# Designing a minibinder against a DPANN (2Fe-2S)-binding protein

The binder covers a patch made up of a cysteine-containing loop, a strand bearing a methionine and a short, acidic stretch of helix and loop. The target is a (2Fe-2S)-binding protein from the DPANN group, or possibly one domain of it. All structures and binding effects here come from computation, not laboratory measurement.

Target sequence: MPKIISAKTKESIEVKEGEKIRDACEKLGVPFCCTNGLCGTCMIDIIEGEKNLSELTESEIDMERDKKHRLGCQCKIKNGDVKISF

Starting binder: GVQQILNILQAHVNLAKRYAPKPALRRIIRMRERIIAKGGIGLEEDLEDLIEDQRDAEENDPELSEKDRDVLRVVRLSLKRHVRMLRN

Predicted complex (target, then binder):
Amino acid sequence: MPKIISAKTKESIEVKEGEKIRDACEKLGVPFCCTNGLCGTCMIDIIEGEKNLSELTESEIDMERDKKHRLGCQCKIKNGDVKISF
Amino acid sequence: GVQQILNILQAHVNLAKRYAPKPALRRIIRMRERIIAKGGIGLEEDLEDLIEDQRDAEENDPELSEKDRDVLRVVRLSLKRHVRMLRN
């Protein structure tokens, strides 16, 4: 089962393939104020595994995000692990 | 509404505290206080002022790290989207 890994704490949370990573990010300590990408507080750096995340959303493009700088509320996990920093 | 904007600005204060672009943090705090004091009168104009100030800092402050610039960019773009929502 793929997982989201915190680079700082080394904690990991399993996320079912194809599911949103929001809850896992929140458990790892990523702050959230909204769920639709409007506030920006859930910004995360992708240290490894950017190819294992869904494509950038329109909200992420509007927030000038890229493959290595995502919003935790916008991503779904594919079939591999992802290491984040925040 | 005014309360929604105040909540977003508080979230931006919390974000700025995490990454410490201190002049941006102070500007957001002062703007929140100004909006509260005015009861939301002139809200759109106040937010445009904050957006401009953050853009100027993003472009012109040589002391900012690349991460701090990214935080300012995210804050500014979030505010621009909320201003558009106020206008419909």

Binder helix 1 lies by the target's Pro31, Cys33, Cys39, Met43 and Phe86. Helix 4 runs from the target's Asp45 and Arg65, across Met43 and Met63, to Leu38. Each round edits the binder and is compared with the baseline, the best design so far. Edits carry forward only when the baseline changes.

## Round 1

The edits are Leu15 to Val and Leu77 to Tyr, and the prediction is reduced binding. Val15 trades the target's Met43 for Thr41. Tyr77 still rests on the target's Met63 and Glu64 and adds a hydrogen bond to Glu64, but binder Val74, Ser78 and Met85 lose contacts, which may outweigh that gain.

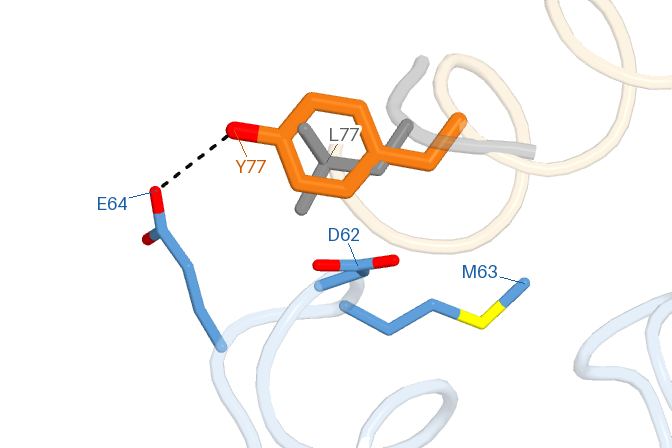
Leu77 to Tyr near target Asp62, Met63 and Glu64, with the old side chain gray, the new one orange and target residues blue. The close-ups each come from a single predicted structure, whose polar contacts are dashed; only those that persist from model to model count as bonds in the text.

## Round 2

With His12 to Gln, Arg18 to Lys and Asp70 to Ser, the predicted hold is far weaker. No reliable binding arrangement emerges. The original residues hydrogen-bond to the target's Cys39 backbone, lean on Pro31 and pair with Arg65, respectively, so any of the edits could matter.

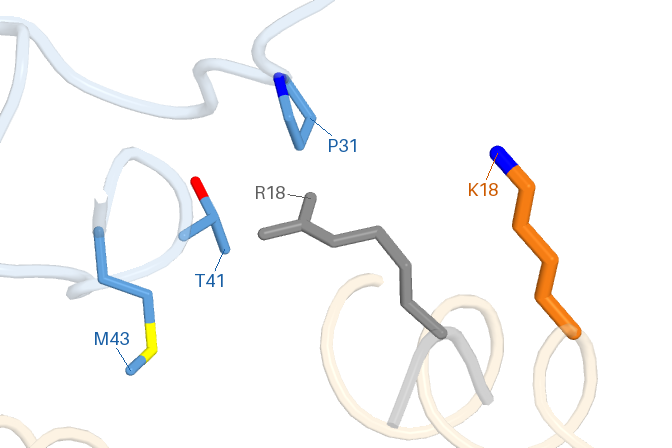
Arg18 to Lys, overlaid on the baseline pose, with target Pro31, Thr41 and Met43.

## Round 3

In the Tyr19 to Asp, Asp70 to Ser and Leu77 to Pro variant, modelled engagement fades sharply. Its placement is uncertain. The edits remove the ring against target Phe86, the charge facing Arg65 and the leucine on Met63. Proline may also distort helix 4.

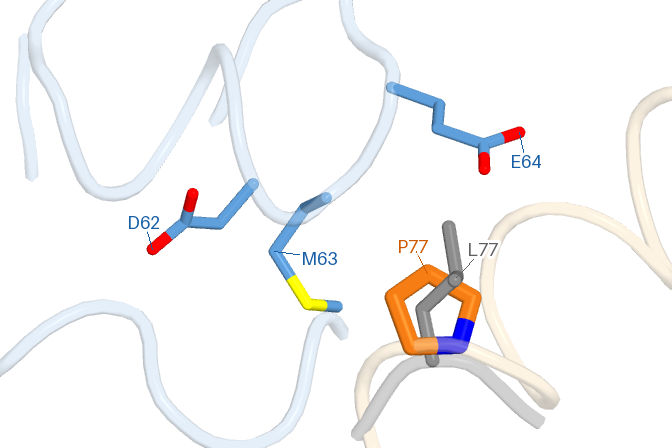
Leu77 to Pro near target Asp62, Met63 and Glu64.

## Round 4

For Leu15 to Ala, Asp70 to Glu and Arg81 to Ala, the predicted call is weaker binding. Glu70 preserves the salt bridge to target Arg65. Ala15 touches the target's Pro31 instead of Met43, and Ala81 only grazes Leu38, so lost packing is a plausible cause.

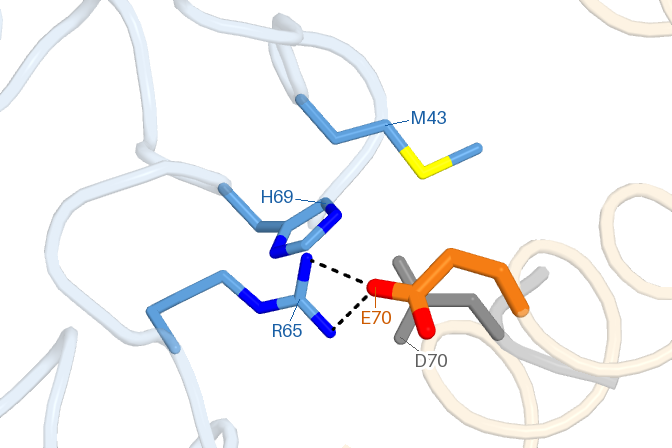
Asp70 to Glu with target Met43, Arg65 and His69.

## Round 5

Should Ala11 to Val, Arg18 to Tyr and Tyr19 to Ile be adopted, a looser hold is expected. Val11 keeps target Cys33 and adds Thr41. Further along, helix 1 seems less well seated: positions 18 and 19 leave the target's Pro31 and Phe86, and Leu15 leaves Met43.

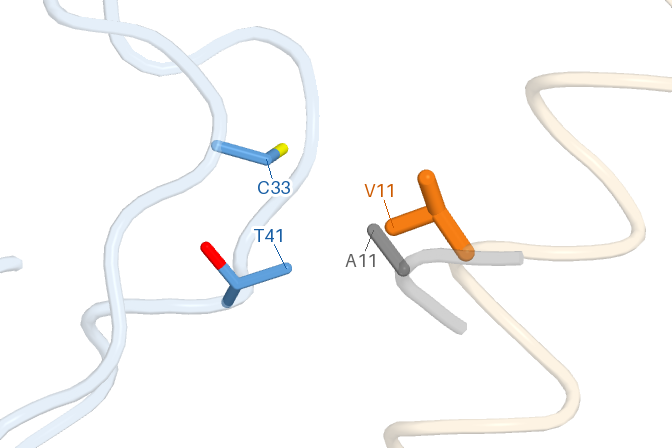
Ala11 to Val beside target Cys33 and Thr41.

## Round 6

Gln54 to Met with Leu79 to Pro lowers predicted engagement. Neither position makes lasting contact with the target, before or after. Proline lacks the backbone NH that a helix relies on, and a disturbed helix 4 could explain why neighboring Ser78 loses its hydrogen bond to the target's Cys39 backbone.

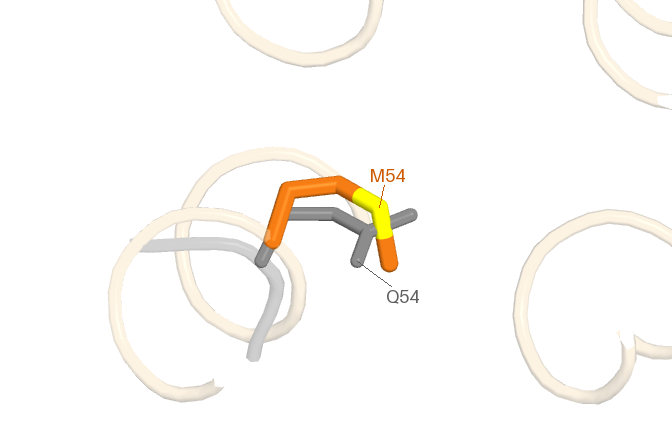
Gln54 to Met, with no target residue near enough to draw.

## Round 7

This round pairs Arg18 to Phe with Asp70 to Asn, and computed binding is much reduced. The complex cannot be modelled with confidence. Phenylalanine replaces the arginine on target Pro31, while asparagine keeps aspartate's shape without its charge. Losing the salt bridge to target Arg65 is a recurring suspect, though never tested alone.

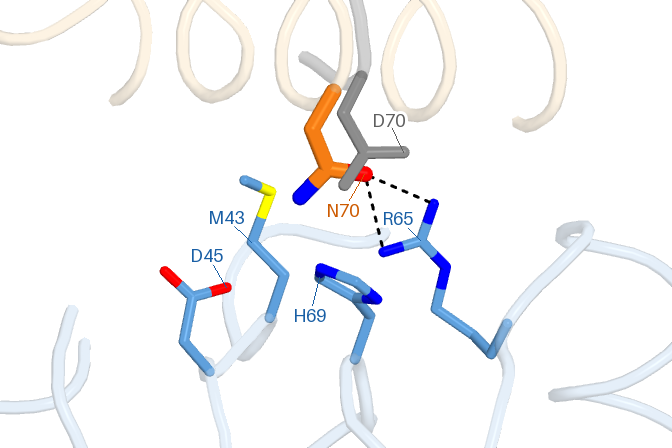
Asp70 to Asn with target Met43, Asp45, Arg65 and His69.

## Round 8

Given Tyr19 to Trp and Arg81 to Leu, the target is predicted to be held about as tightly. Trp19 keeps an aromatic ring against target Phe86. Leu81 shifts from the target's Leu38 to Asp62 and Met63, apparently exchanging one packing surface for another.

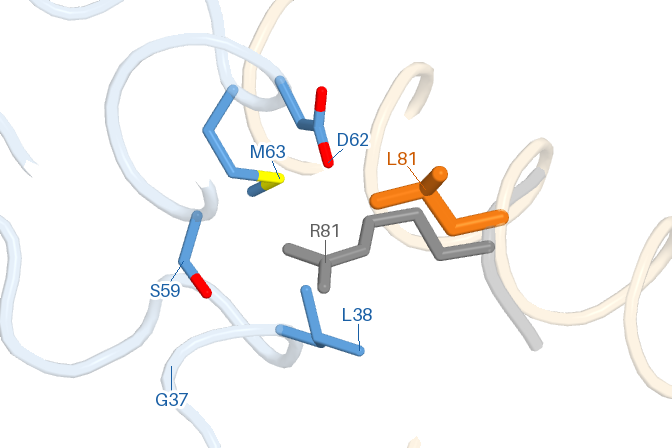
Arg81 to Leu among target Gly37, Leu38, Ser59, Asp62 and Met63.

## Round 9

The Arg18 to His, Tyr19 to Leu and Arg81 to Met variant's modelled engagement stays roughly steady. His18 and Leu19 let go of the target's Pro31 and Phe86, so those contacts appear dispensable here. Met81, long and flexible like arginine, keeps target Leu38 and adds Met63, perhaps compensating.

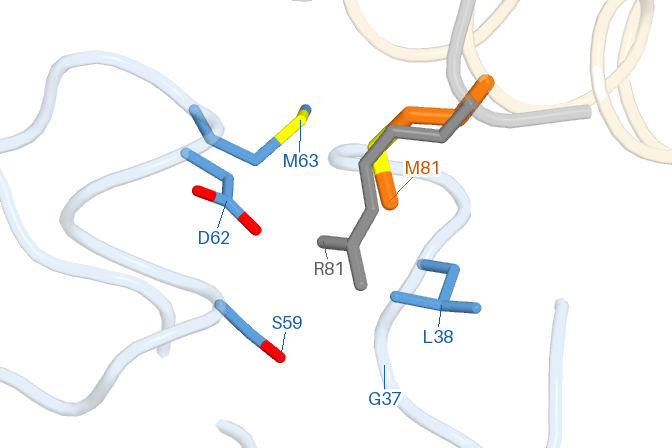
Arg81 to Met among target Gly37, Leu38, Ser59, Asp62 and Met63.

## Round 10

Next come Ile8 to Thr and His12 to Val, with reduced binding predicted. Position 8, in helix 1, only brushes the target either way. Valine's side chain cannot replace histidine's hydrogen bond to the target's Cys39 backbone and merely skims Thr41, which probably contributes to the decline.

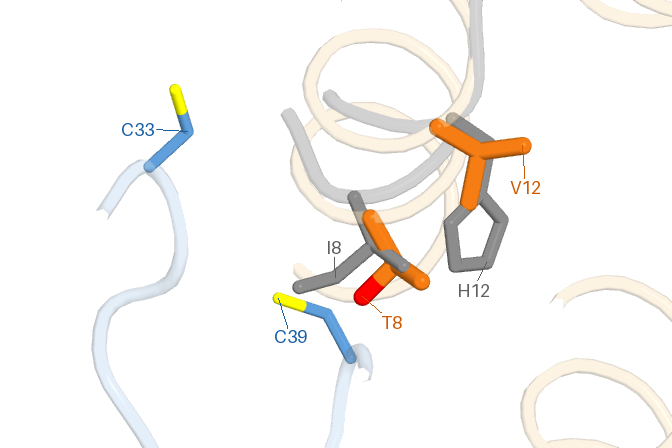
His12 to Val and Ile8 to Thr near target Cys33 and Cys39.

## Round 11

With Leu15 to Gln, Tyr19 to Asp and Ser78 to Gly, the expected hold is weaker. Gln15 moves from the target's Met43 to Pro31, while Asp19 keeps Phe86 and pairs with target Lys8. Gly78 loses serine's hydrogen bonding to the target's Leu38 and Cys39 backbone, and may also loosen helix 4.

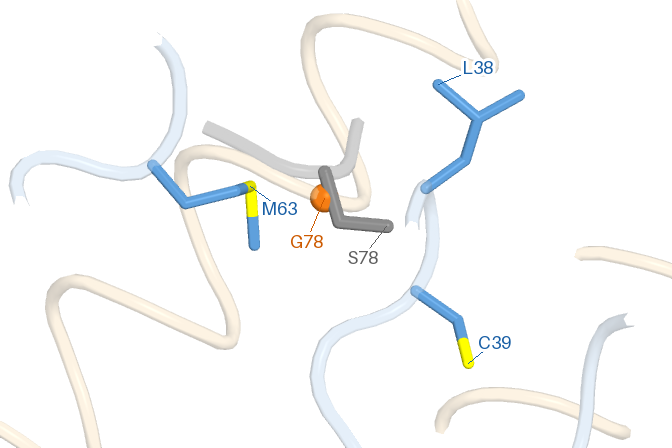
Ser78 to Gly beside target Leu38, Cys39 and Met63.

## Round 12

In the Arg18 to Lys, Arg32 to Met and Asp68 to Gln variant, predicted engagement strengthens. Lys18 exchanges packing on target Pro31 for a hydrogen bond to the backbone of Phe86. Binder Asp70 gains packing on target Met43 as Leu15 loses it. Positions 32 (helix 2) and 68 (helix 4) have no consistent target contact, but indirect effects are possible, so lysine cannot take sole credit. All three edits enter the baseline.

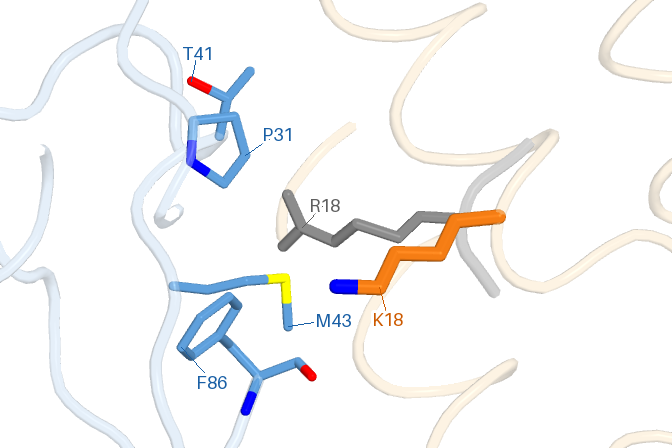
Arg18 to Lys with target Pro31, Thr41, Met43 and Phe86.

## Round 13

For His12 to Trp, Leu15 to Tyr and Arg81 to His, the prediction is poorer binding. Trp12 retains the hydrogen bond to target Cys39 and spreads over Gly40, Thr41 and Met43, while Tyr15 rests on the target's Pro31 and Met43. His81 keeps target Leu38 but drops the salt bridge that Arg81 makes with Asp62 in this baseline. That loss, or strain from the larger rings, may offset the added packing.

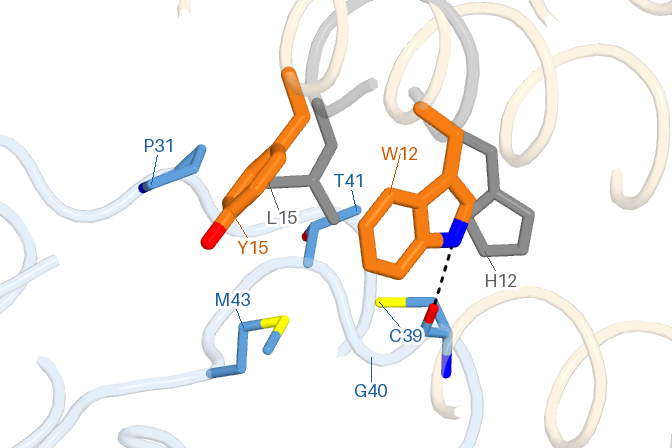
His12 to Trp and Leu15 to Tyr with target Pro31, Cys39, Gly40, Thr41 and Met43.

## Round 14

Should Lys18 to Trp and Met85 to Gln be adopted, the modelled hold weakens. Trp18 gives up the hydrogen bond to target Phe86 and finds no stable partner. Gln85 sheds only a faint contact with target Leu38, making position 18 the likelier cause.

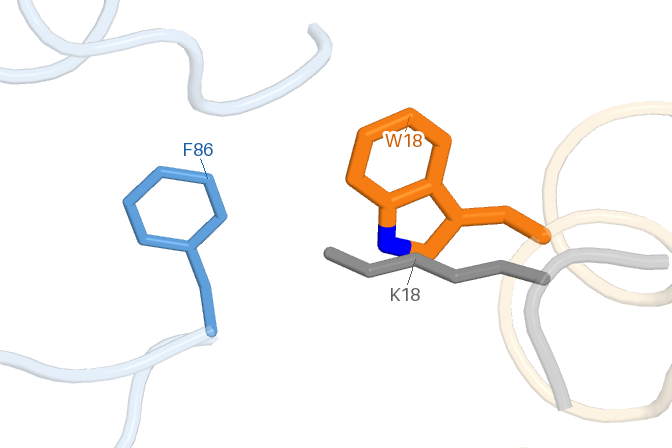
Lys18 to Trp near target Phe86.

## Round 15

Leu15 to Tyr, Lys67 to Ile and Arg81 to Gly together cut predicted engagement steeply. The binder has no dependable placement. Tyr15 allows one in round 13, so suspicion falls more on the other edits, which remove the salt bridges to the target's Asp45 and Asp62 and the side chain covering Leu38.

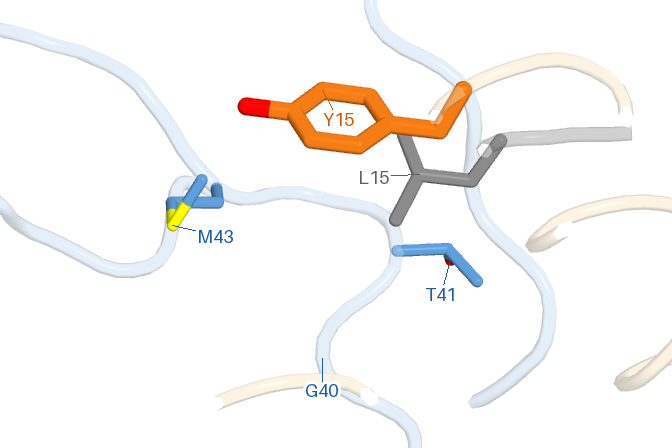
Leu15 to Tyr beside target Gly40, Thr41 and Met43.

## Round 16

The edits are Gln54 to Ile and Leu77 to Arg, and the prediction is enhanced binding. Arginine's long stem preserves leucine's packing on the target's Met63 and Glu64. Its charged tip forms salt bridges with target Asp62 and Glu64 and hydrogen-bonds to the Asp62 backbone. Binder Arg76 also pairs with Glu64, and Leu15 regains target Met43. Ile54, in helix 3, has no regular target contact, so Arg77 is the probable source, though not isolated. Both edits join the baseline.

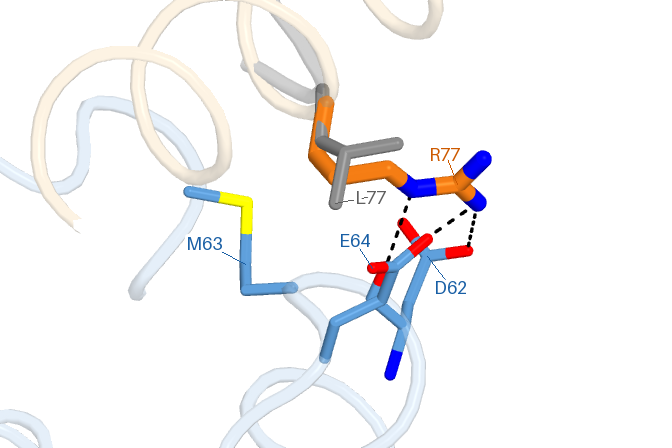
Leu77 to Arg with target Asp62, Met63 and Glu64.

## Round 17

With Lys18 to Asn, Lys67 to Ala and Val74 to Glu, the computed hold is far weaker. No trustworthy pose results. Lys18 only grazes target Phe86 in this baseline. More plausibly, the damage comes from removing the salt bridge to target Asp45, or from placing a charge where valine fits against Gly40 and Met43.

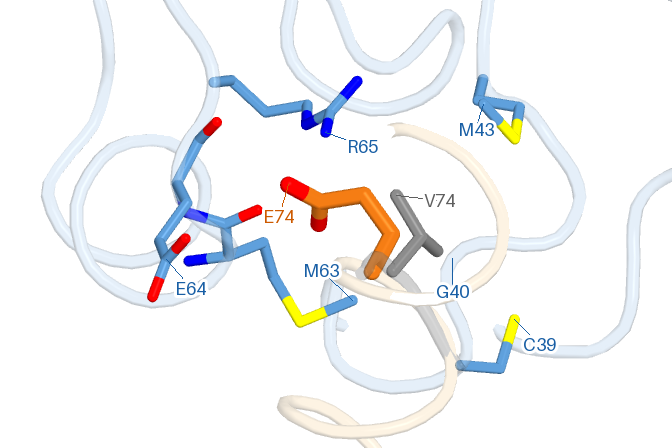
Val74 to Glu, overlaid on the baseline pose, with target Cys39, Gly40, Met43, Met63, Glu64 and Arg65.

## The resulting design

The best design comes from round 16 and carries Lys18, Met32, Ile54, Gln68 and Arg77. It is predicted to bind far better than the start, with a confidently modelled interface.

Final binder: GVQQILNILQAHVNLAKKYAPKPALRRIIRMMERIIAKGGIGLEEDLEDLIEDIRDAEENDPELSEKQRDVLRVVRRSLKRHVRMLRN

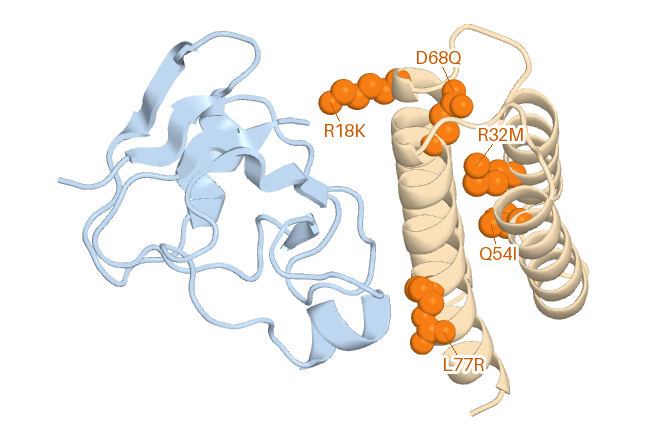
The final complex, with the target pale blue, the binder pale orange and changed side chains as orange spheres.

## What the target wants

The predictions favor a nonpolar center: binder Leu15, Val71 and Val74 around target Met43, with Ala11 against Cys33. Beside it, they favor hydrogen bonds from binder His12 and Ser78 to the target backbone at Cys39 and Leu38. Binder Arg81 and His82 cover Leu38, and leucine or methionine appears tolerable at 81.

Around this center, they favor complementary charges: binder Lys67 for target Asp45, an acid at 70 for Arg65, and arginines at 73, 76 and 77 for the acidic stretch from Asp62 to Glu64. Lysine may help at binder position 18, though its contact does not persist strongly.

Since edits always come in groups, the cautions are inferences. The predictions disfavor neutralizing binder position 67 or 70, putting a charge at 74, trimming 15, 78 or 81 to very small residues, and introducing proline into helix 4.